Target, a cupin from Streptomyces: MEPKEPISLDKALASFTECWSPRIVAAVNDYDVRIAKFEGEHVWHVHEDTDEFFLVLDGEVHLGLREPAGERTVVLTKGSVFTVPRGTYHKPSAPRRAEVLLFEPTGTLSVGDRHEEVPGHVDVTTGHALI

Starting minibinder: GKPRILTLDQIKEVAKRLGPTAKIIQEDKYINLKAKDSNGRRMGAYLKKENGKFRLKAESENKPLKEVFEEFFKKQ

The predicted pose of the binder on its target:
């Protein structure tokens, strides 16, 4: 087996331009480490049995959350982390282009297990290979 | 290439071929198919409703999953 080499996130992010179209940069056990570009609105969606981890690499991300107590929005800036718990409907958005690292199980759909109507600019994917 | 469209009955048969871990989440306009391979790795597929049938729009990079889908696409 060939030895693995480190992946530069800067170079990986430079290799694509599409927003809402996550790329898989590493696997850890049965989880993907993914990167994506956010700009504009994603879709309200839920992962019924898995958590979703966000780390903002650059820019600003707004996460709408539908919780039992009501709807709220959390704002993530560069270096912020947040885990959306399984079963929580959420909608990511970004007022300007942001760069985000995601950590979630392999095979997870970008639009979740259940979702509202998907905008035309959102890529429905289980994550793309970089190469 | 051949159309990547299946009926609901064919999707249920795909799920049977993937094994007992397979789950179908059916909504009005789409189906989410989830399963685990023999190594316990998760795999998924998304099919969008189109003219009474379902078009495969996304699937994991997982060889068993792709092979099962291709068997059904070849039969069309």
């Amino acid at each position: 087996m060939e030895p693995k080499e480190p992946i530069s996130l800067d170079k990986a992010l430079a290799s694509f331009t599409e927003c809402w179209s996550p790329r898989i940069v590493a696997a850890v056990n049965d989880y993907d480490v993914r990167i994506a570009k956010f700009e504009g609105e994603h879709v309200w969606h839920v992962h019924e049995d898995t958590d979703e981890f966000f780390l903002v690499l650059d820019g600003e991300v707004h996460l709408g959350l539908r919780e039992p107590a009501g709807e709220r929005t959390v704002v993530l800036t560069k270096g912020s982390v947040f885990t959306v718990p399984r079963g929580t409907y959420h909608k990511p958005s970004a007022p300007r282009r942001a760069e985000v690292l995601l950590f979630e199980p392999t095979g997870t759909l970008s639009v979740g297990d259940r979702h509202e109507e998907v905008p035309g600019h959102v890529d429905v994917t289980t994550g793309h290979a970089l190469i | 290439g051949k159309p990547r469209i299946l009926t609901l009955d064919q999707i249920k048969e795909v799920a049977k071929r993937l094994g007992p871990t397979a789950k179908i989440i059916q909504e009005d306009k789409y189906i989410n198919l989830k399963a685990k391979d023999s190594n316990g790795r998760r795999m998924g597929a998304y099919l969008k409703k189109e003219n009474g049938k379902f078009r495969l729009k996304a699937e994991s990079e997982n060889k068993p999953l792709k092979e099962v889908f291709e068997e059904f696409f070849k039969k069309q």

All structures and outcomes here are a model's predictions, plausible but never checked by experiment.

## Step 1

Problem: Binder Phe54 has no lasting target contact, and Glu59 hydrogen-bonds through its backbone to target Thr126. Give a verdict on Phe54 to Tyr with Glu59 to Met: tighter, looser or the same?

Solution: About the same, by prediction, so the starting design remains the incumbent, the best so far. Tyr54 stays off the target, and Met59 keeps the bond, presumably because it needs only backbone.

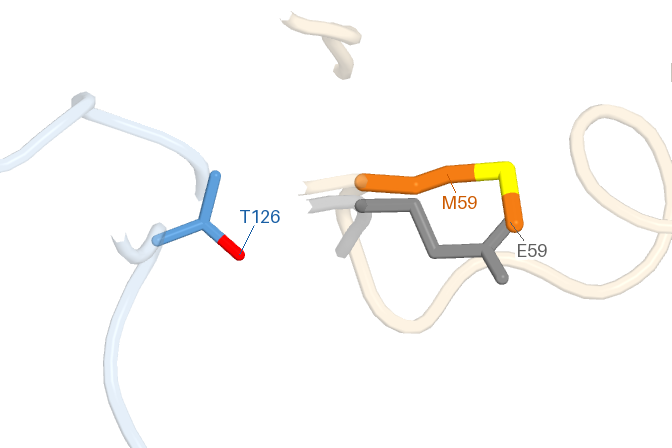
Glu59 to Met beside target Thr126, with the old side chain gray, the new orange and the target blue. Each close-up shows one of several predicted models, with close polar atoms joined by dashes; the text follows the consensus of the predictions, so the two can differ.

## Step 2

Problem: Binder Arg42 rests against target Pro105, while Tyr46 touches target Leu109, His115 and Val124 and hydrogen-bonds to His115. Is the binder worse after Arg42 to Phe and Tyr46 to His?

Solution: Yes, it is predicted to bind worse. Phe42 adds target Thr50, but His46 loses His115 entirely. The shorter ring may lack the reach.

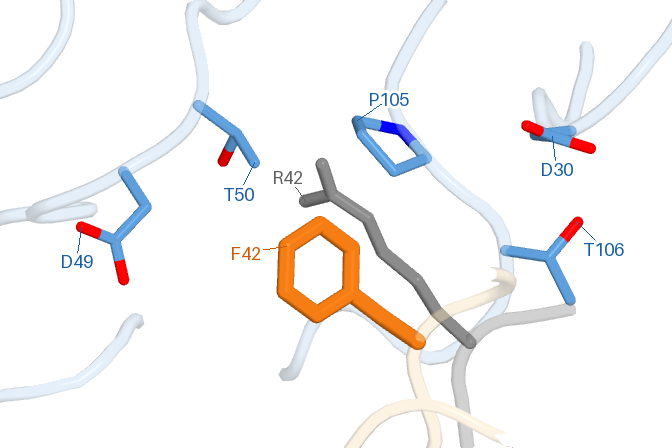
Arg42 to Phe, with target Asp30, Thr50 and Pro105.

## Step 3

Problem: Binder Asn32 touches target Leu109 and hydrogen-bonds to Asp113 and the Gly112 backbone. Binder Met43 has no stable contact, and Gly44 grazes target Gly107 and Thr126. Evaluate the effect on affinity of Asn32 to Gln, Met43 to Ile and Gly44 to Ser.

Solution: Predicted affinity increases, making this the incumbent. Gln32 keeps the Gly112 bond and lies against Leu109 and Asp113, while Ile43 stays clear. Ser44 bonds to the Gly107 backbone and meets Leu109. Its small hydroxyl plausibly suits exposed loop backbone, though no mutation is isolated.

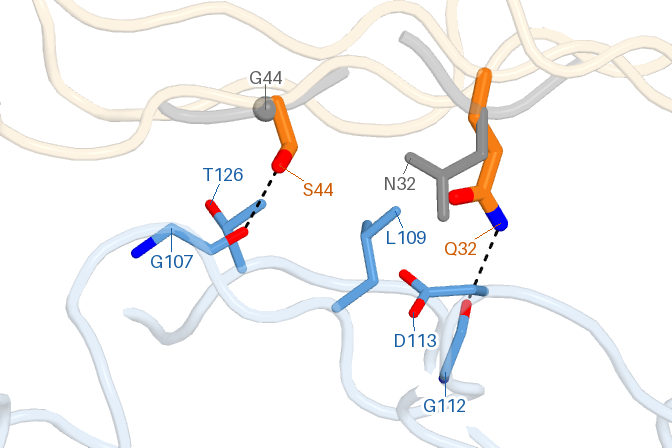
Asn32 to Gln and Gly44 to Ser, with target Gly107, Leu109, Gly112 and Asp113.

## Step 4

Problem: Binder Gln32 contacts target Leu109, Gly112 and Asp113, and Arg41 bonds to the backbone of target Asn29. Could Gln32 to Arg and Arg41 to Asn weaken the interaction?

Solution: Unlikely; predicted binding is similar, and the incumbent stays. Arg32 adds a salt bridge to Asp113, while Asn41 lets go of the target. Gain and loss may cancel.

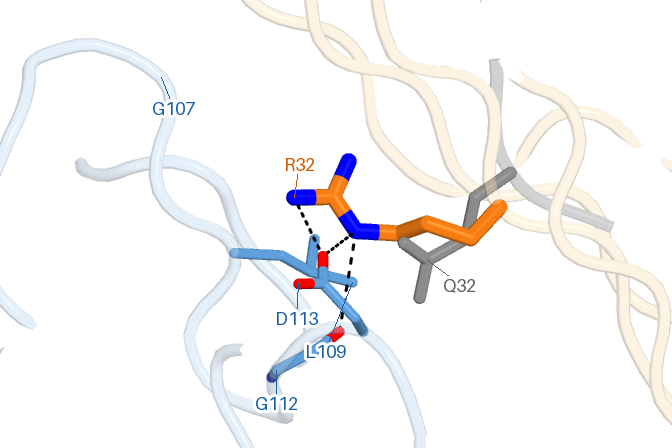
Gln32 to Arg, with target Leu109, Gly112 and Asp113.

## Step 5

Problem: Binder Lys34 forms a salt bridge with target Asp113, and Ala58 touches target Val124 and Thr125. Weaker or stronger: the binder with Lys34 to Thr and Ala58 to Val?

Solution: Weaker, in the model. Thr34 only grazes Asp113. Val58 adds target Leu109 and Thr126, but binder Glu59 loses its backbone bond to Thr126, so the extra bulk may shift that strand.

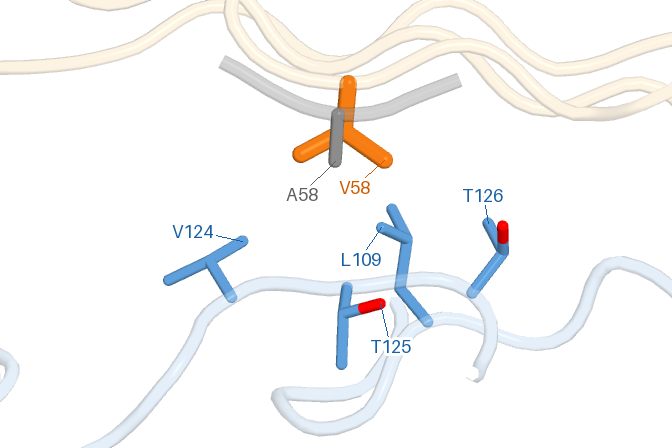
Ala58 to Val, with target Leu109, Val124, Thr125 and Thr126.

## Step 6

Problem: Binder Ile25 skims target Asp113, Arg41 bonds to target Asn29, and Ser60 skims target Gly107 and Thr126. Give a verdict on Ile25 to Arg, Arg41 to Tyr and Ser60 to Tyr: tighter, looser or the same?

Solution: Much looser, by prediction. Arg25 pairs with target Glu48 but sits near target Arg114, which may repel it. Tyr41 trades Asn29 for target Asp30, Tyr60 meets target Thr106 and Gly107, and binder Ser44 loses target Leu109.

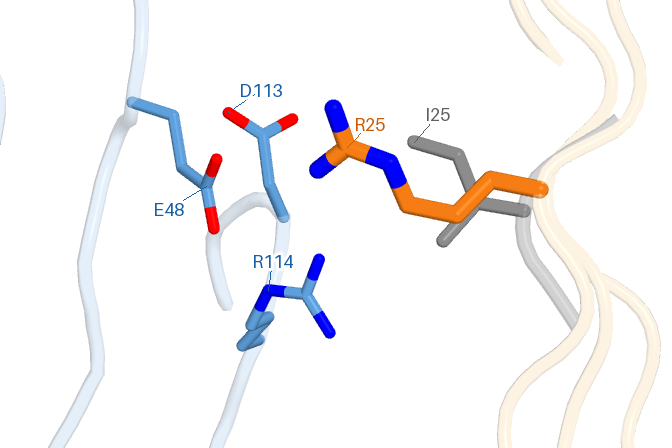
Ile25 to Arg, with target Glu48, Asp113 and Arg114.

## Step 7

Problem: Binder Tyr30 lies against target His115 and bonds to its backbone, while Glu59 bonds to target Thr126. Is the binder worse after Tyr30 to Leu and Glu59 to Leu?

Solution: Yes, predicted binding is far worse, with no reliable placement on the target. Leucine lacks tyrosine's ring and hydroxyl, which may cost the hold on His115.

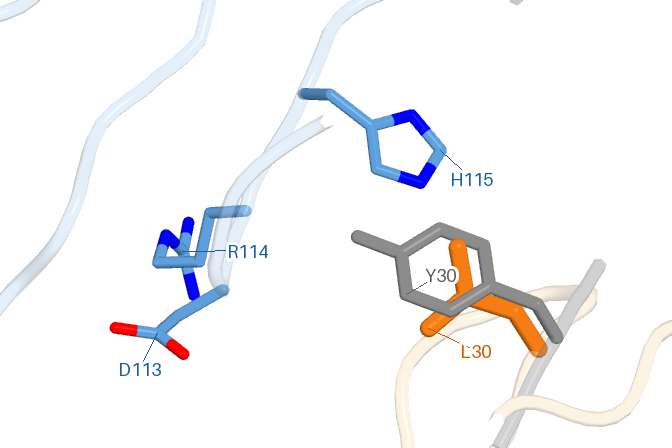
Tyr30 to Leu, with target Asp113, Arg114 and His115.

## Step 8

Problem: Binder Tyr30 holds target His115, Lys57 grazes target Val124, and Ala58 touches target Val124 and Thr125. Evaluate Tyr30 to Trp, Lys57 to Arg and Ala58 to Leu.

Solution: Computed affinity decreases sharply. The complex is too uncertain to read contacts from, but larger side chains at 30 and 58 may not fit against the target's loops.

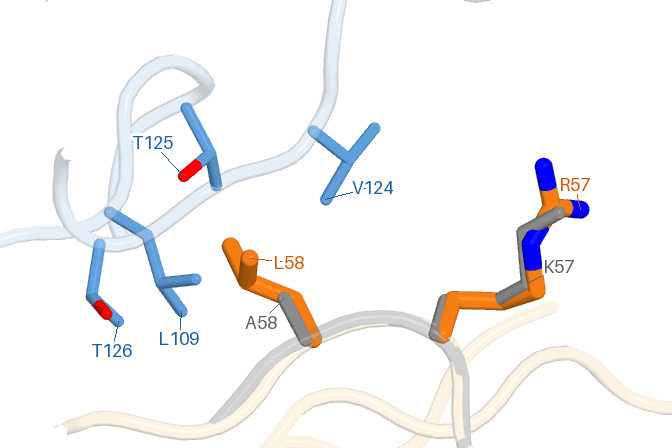
Ala58 to Leu and Lys57 to Arg overlaid on the incumbent's pose, with target Leu109, Val124, Thr125 and Thr126.

## Step 9

Problem: Binder Pro3 has no lasting contact, Glu27 pairs with target Arg114, and Glu59 bonds to target Thr126. Could Pro3 to Glu, Glu27 to Asp and Glu59 to Met weaken the interaction?

Solution: Unlikely; they are predicted to strengthen it, and all three join the incumbent. Glu3 stays clear, Asp27 loses the salt bridge, and Met59 keeps the backbone bond. These contacts do not explain the gain. It may be indirect, as binder Ile25 now rests against target Asp113 and Tyr30 bonds to that aspartate's backbone.

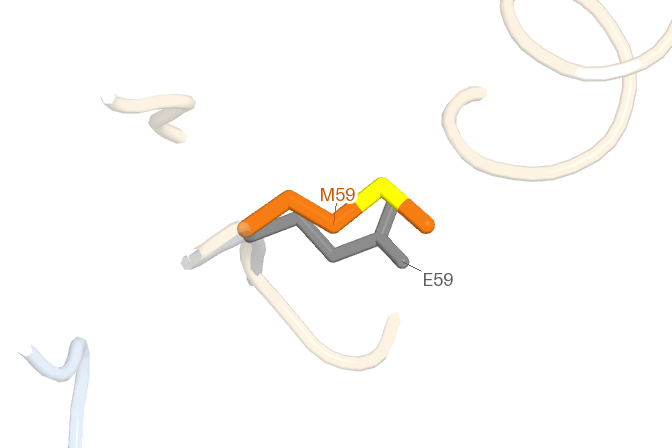
Glu59 to Met, with no target residue near enough to draw.

## Step 10

Problem: Binder Lys29 pairs with target Glu117. Tyr30 bonds to the target backbone at Asp113 and His115, and Gln32 does so at Gly112 and Asp113. Weaker or stronger: Lys29 to Ser, Tyr30 to Leu and Gln32 to Ile?

Solution: Weaker, the model predicts. Ser29 loses the salt bridge. Leu30 and Ile32 still touch the loop, but their hydrocarbon side chains cannot hydrogen-bond to it, a likely cause.

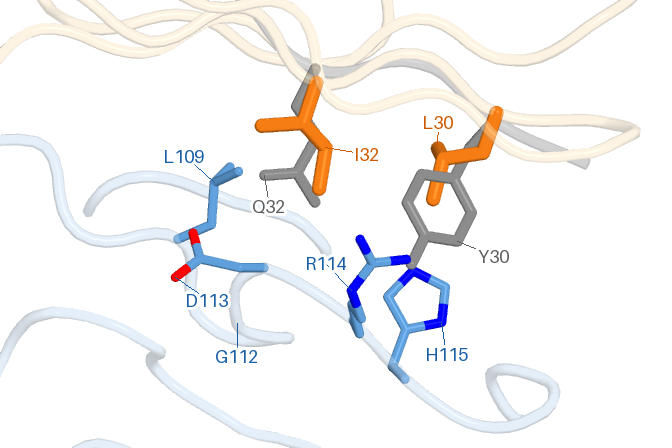
Gln32 to Ile and Tyr30 to Leu, with target Leu109, Gly112, Asp113 and His115.

## Step 11

Problem: Binder Lys29 pairs with target Glu117, while Tyr30 and Gln32 grip the target backbone between Gly112 and His115. Give a verdict on Lys29 to Glu, Tyr30 to Leu and Gln32 to Arg: tighter, looser or the same?

Solution: Far looser, as modelled, with no dependable bound structure. Arg32 is tolerated in step 4, so suspicion falls on the missing tyrosine, or on repulsion between Glu29 and target Glu117.

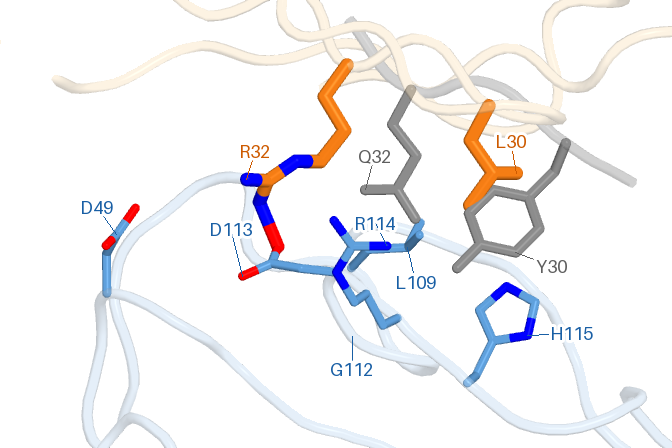
Gln32 to Arg and Tyr30 to Leu, with target Asp49, Leu109, Asp113 and His115.

## Step 12

Problem: Binder Asp27 grazes target Arg114, and Tyr30 and Gln32 bond to the neighbouring target backbone. Is the binder worse after Asp27 to Glu, Tyr30 to Trp and Gln32 to Met?

Solution: Yes, it is expected to bind far worse. Glu27 regains the Arg114 salt bridge and Trp30 bonds to target His115, but the bonds from positions 30 and 32 to the target backbone vanish. Those probably matter more.

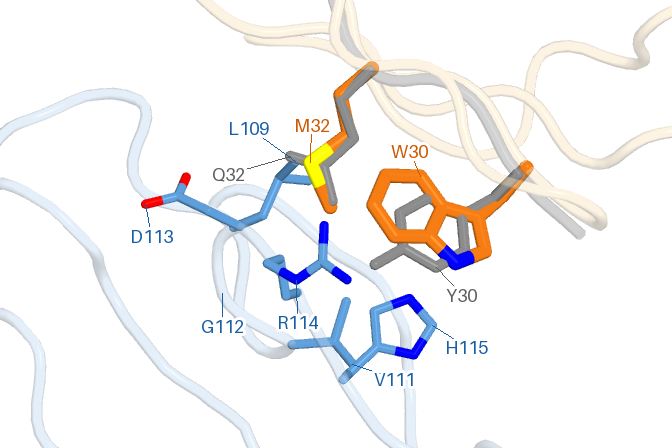
Gln32 to Met and Tyr30 to Trp, with target Gly112, Asp113, Arg114 and His115.

## Step 13

Problem: Binder Tyr30 and Gln32 both bond to target Asp113, and Ser60 skims target Gly107 and Thr126. Evaluate Tyr30 to Gln, Gln32 to Asn and Ser60 to Gln.

Solution: Predicted affinity falls steeply, and no trustworthy pose emerges. Polarity alone seems insufficient, perhaps because hydrogen bonds also need suitable reach and shape.

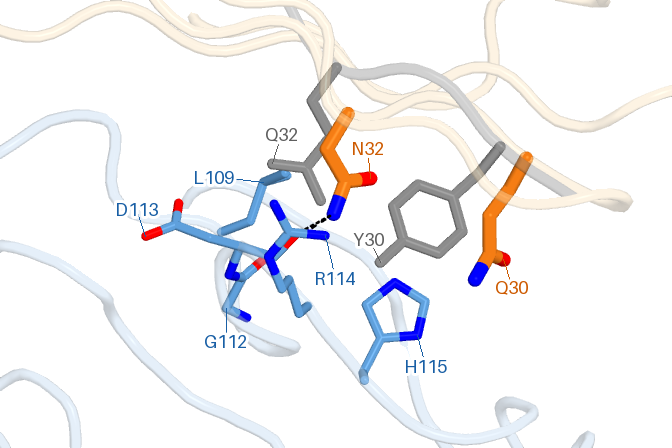
Gln32 to Asn and Tyr30 to Gln, with target Gly112, Asp113 and His115.

## Step 14

Problem: Binder Gln26 brushes target Arg114, while Arg41 bonds to target Asn29 and touches target Asp30. Could Gln26 to Asp and Arg41 to Pro weaken the interaction?

Solution: Yes, weakening is predicted. Asp26 gains a backbone bond to Arg114, but Pro41 exchanges both of arginine's partners for target Thr106. Proline cannot donate a hydrogen bond and may also strain the strand.

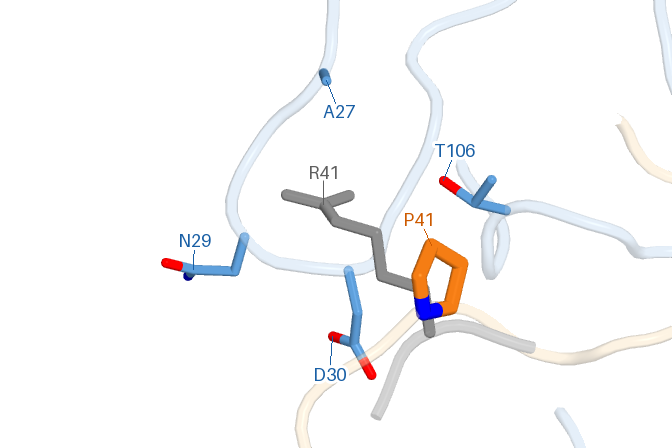
Arg41 to Pro, with target Asn29, Asp30 and Thr106.

## Step 15

Problem: Binder Lys34 pairs with target Asp113, and Tyr46 spans target Leu109, Val111, His115 and Val124. Weaker or stronger: Lys34 to Arg with Tyr46 to His?

Solution: Much weaker, by prediction, and the binder cannot be placed reliably. As in step 2, histidine may be too small and polar for this largely hydrophobic patch, though Arg34 could contribute.

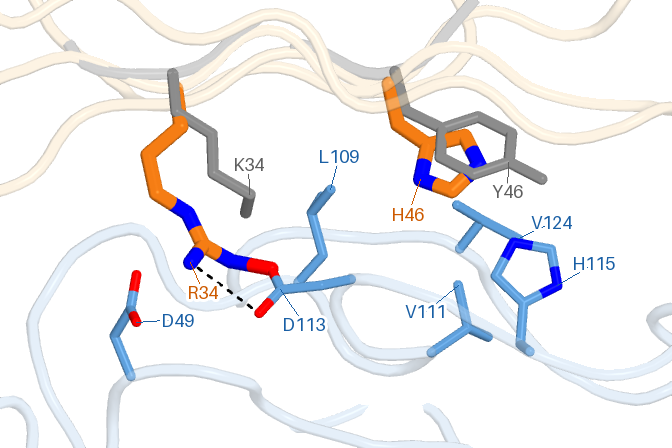
Tyr46 to His and Lys34 to Arg, with target Leu109, Val111, Asp113, His115 and Val124.

## Step 16

Problem: Binder Tyr30 and Tyr46 both touch and hydrogen-bond to target His115. Give a verdict on Tyr30 to Leu and Tyr46 to Phe: tighter, looser or the same?

Solution: Far looser, in the model. Both new residues touch target Leu109, and Phe46 also meets target Val124 and Thr126, but neither holds His115. Removing both hydroxyls probably releases it.

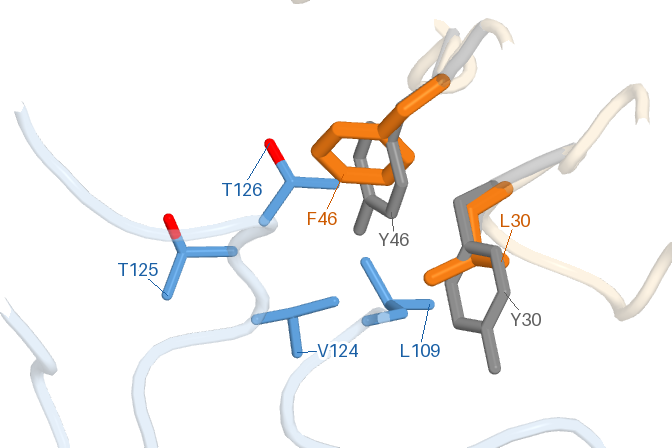
Tyr46 to Phe and Tyr30 to Leu, the incumbent overlaid on the new pose, with target Leu109, Val124 and Thr126.

## Step 17

Problem: Binder Lys29 and Lys34 form salt bridges with target Glu117 and Asp113, respectively. Is the binder worse after Lys29 to Ser and Lys34 to His?

Solution: No, it is predicted to bind better and becomes the incumbent. Ser29 has no lasting contact, and His34 only brushes target Leu109 and Asp113. Both bridges appear dispensable, but the contacts leave the gain unexplained.

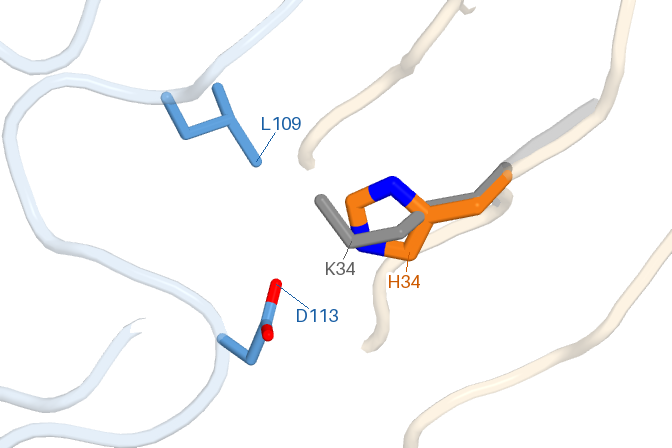
Lys34 to His, with target Leu109 and Asp113.

## What the predictions favor

The best design combines steps 3, 9 and 17 and is predicted to bind far better than the start: GKERILTLDQIKEVAKRLGPTAKIIQDDSYIQLHAKDSNGRRISAYLKKENGKFRLKAMSENKPLKEVFEEFFKKQ

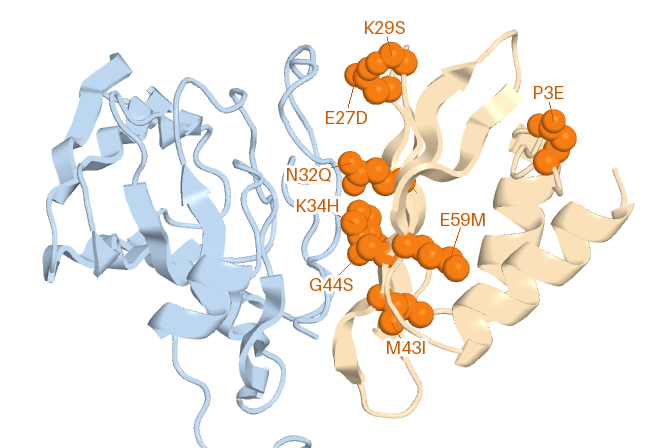
The final complex, target pale blue and binder pale orange, with side chains changed from the start as orange spheres.

The predictions favor a binder whose strands hydrogen-bond to the target's loop backbone. Tyrosine at binder position 30 reaches target Asp113 and His115, glutamine at 32 reaches Gly112 and Asp113, and serine at 44 reaches Gly107. Tyrosine at 46 covers target Leu109, Val111 and Val124 while bonding to His115.

Around this core, binder Ile25 lies against target Asp113 and Arg114, Arg41 bonds to target Asn29, a small Ala58 fits against target Val124, and the backbone at 59 holds target Thr126.

The predictions disfavor replacing either tyrosine, and less firmly, hydrophobic residues at 32, bulk at 58, arginine at 25 and proline at 41. Because mutations always come in groups, these are inferences. Salt bridges from binder positions 27, 29 and 34 appear expendable, so the hydrogen bonds to the target's loop are the contacts to preserve first.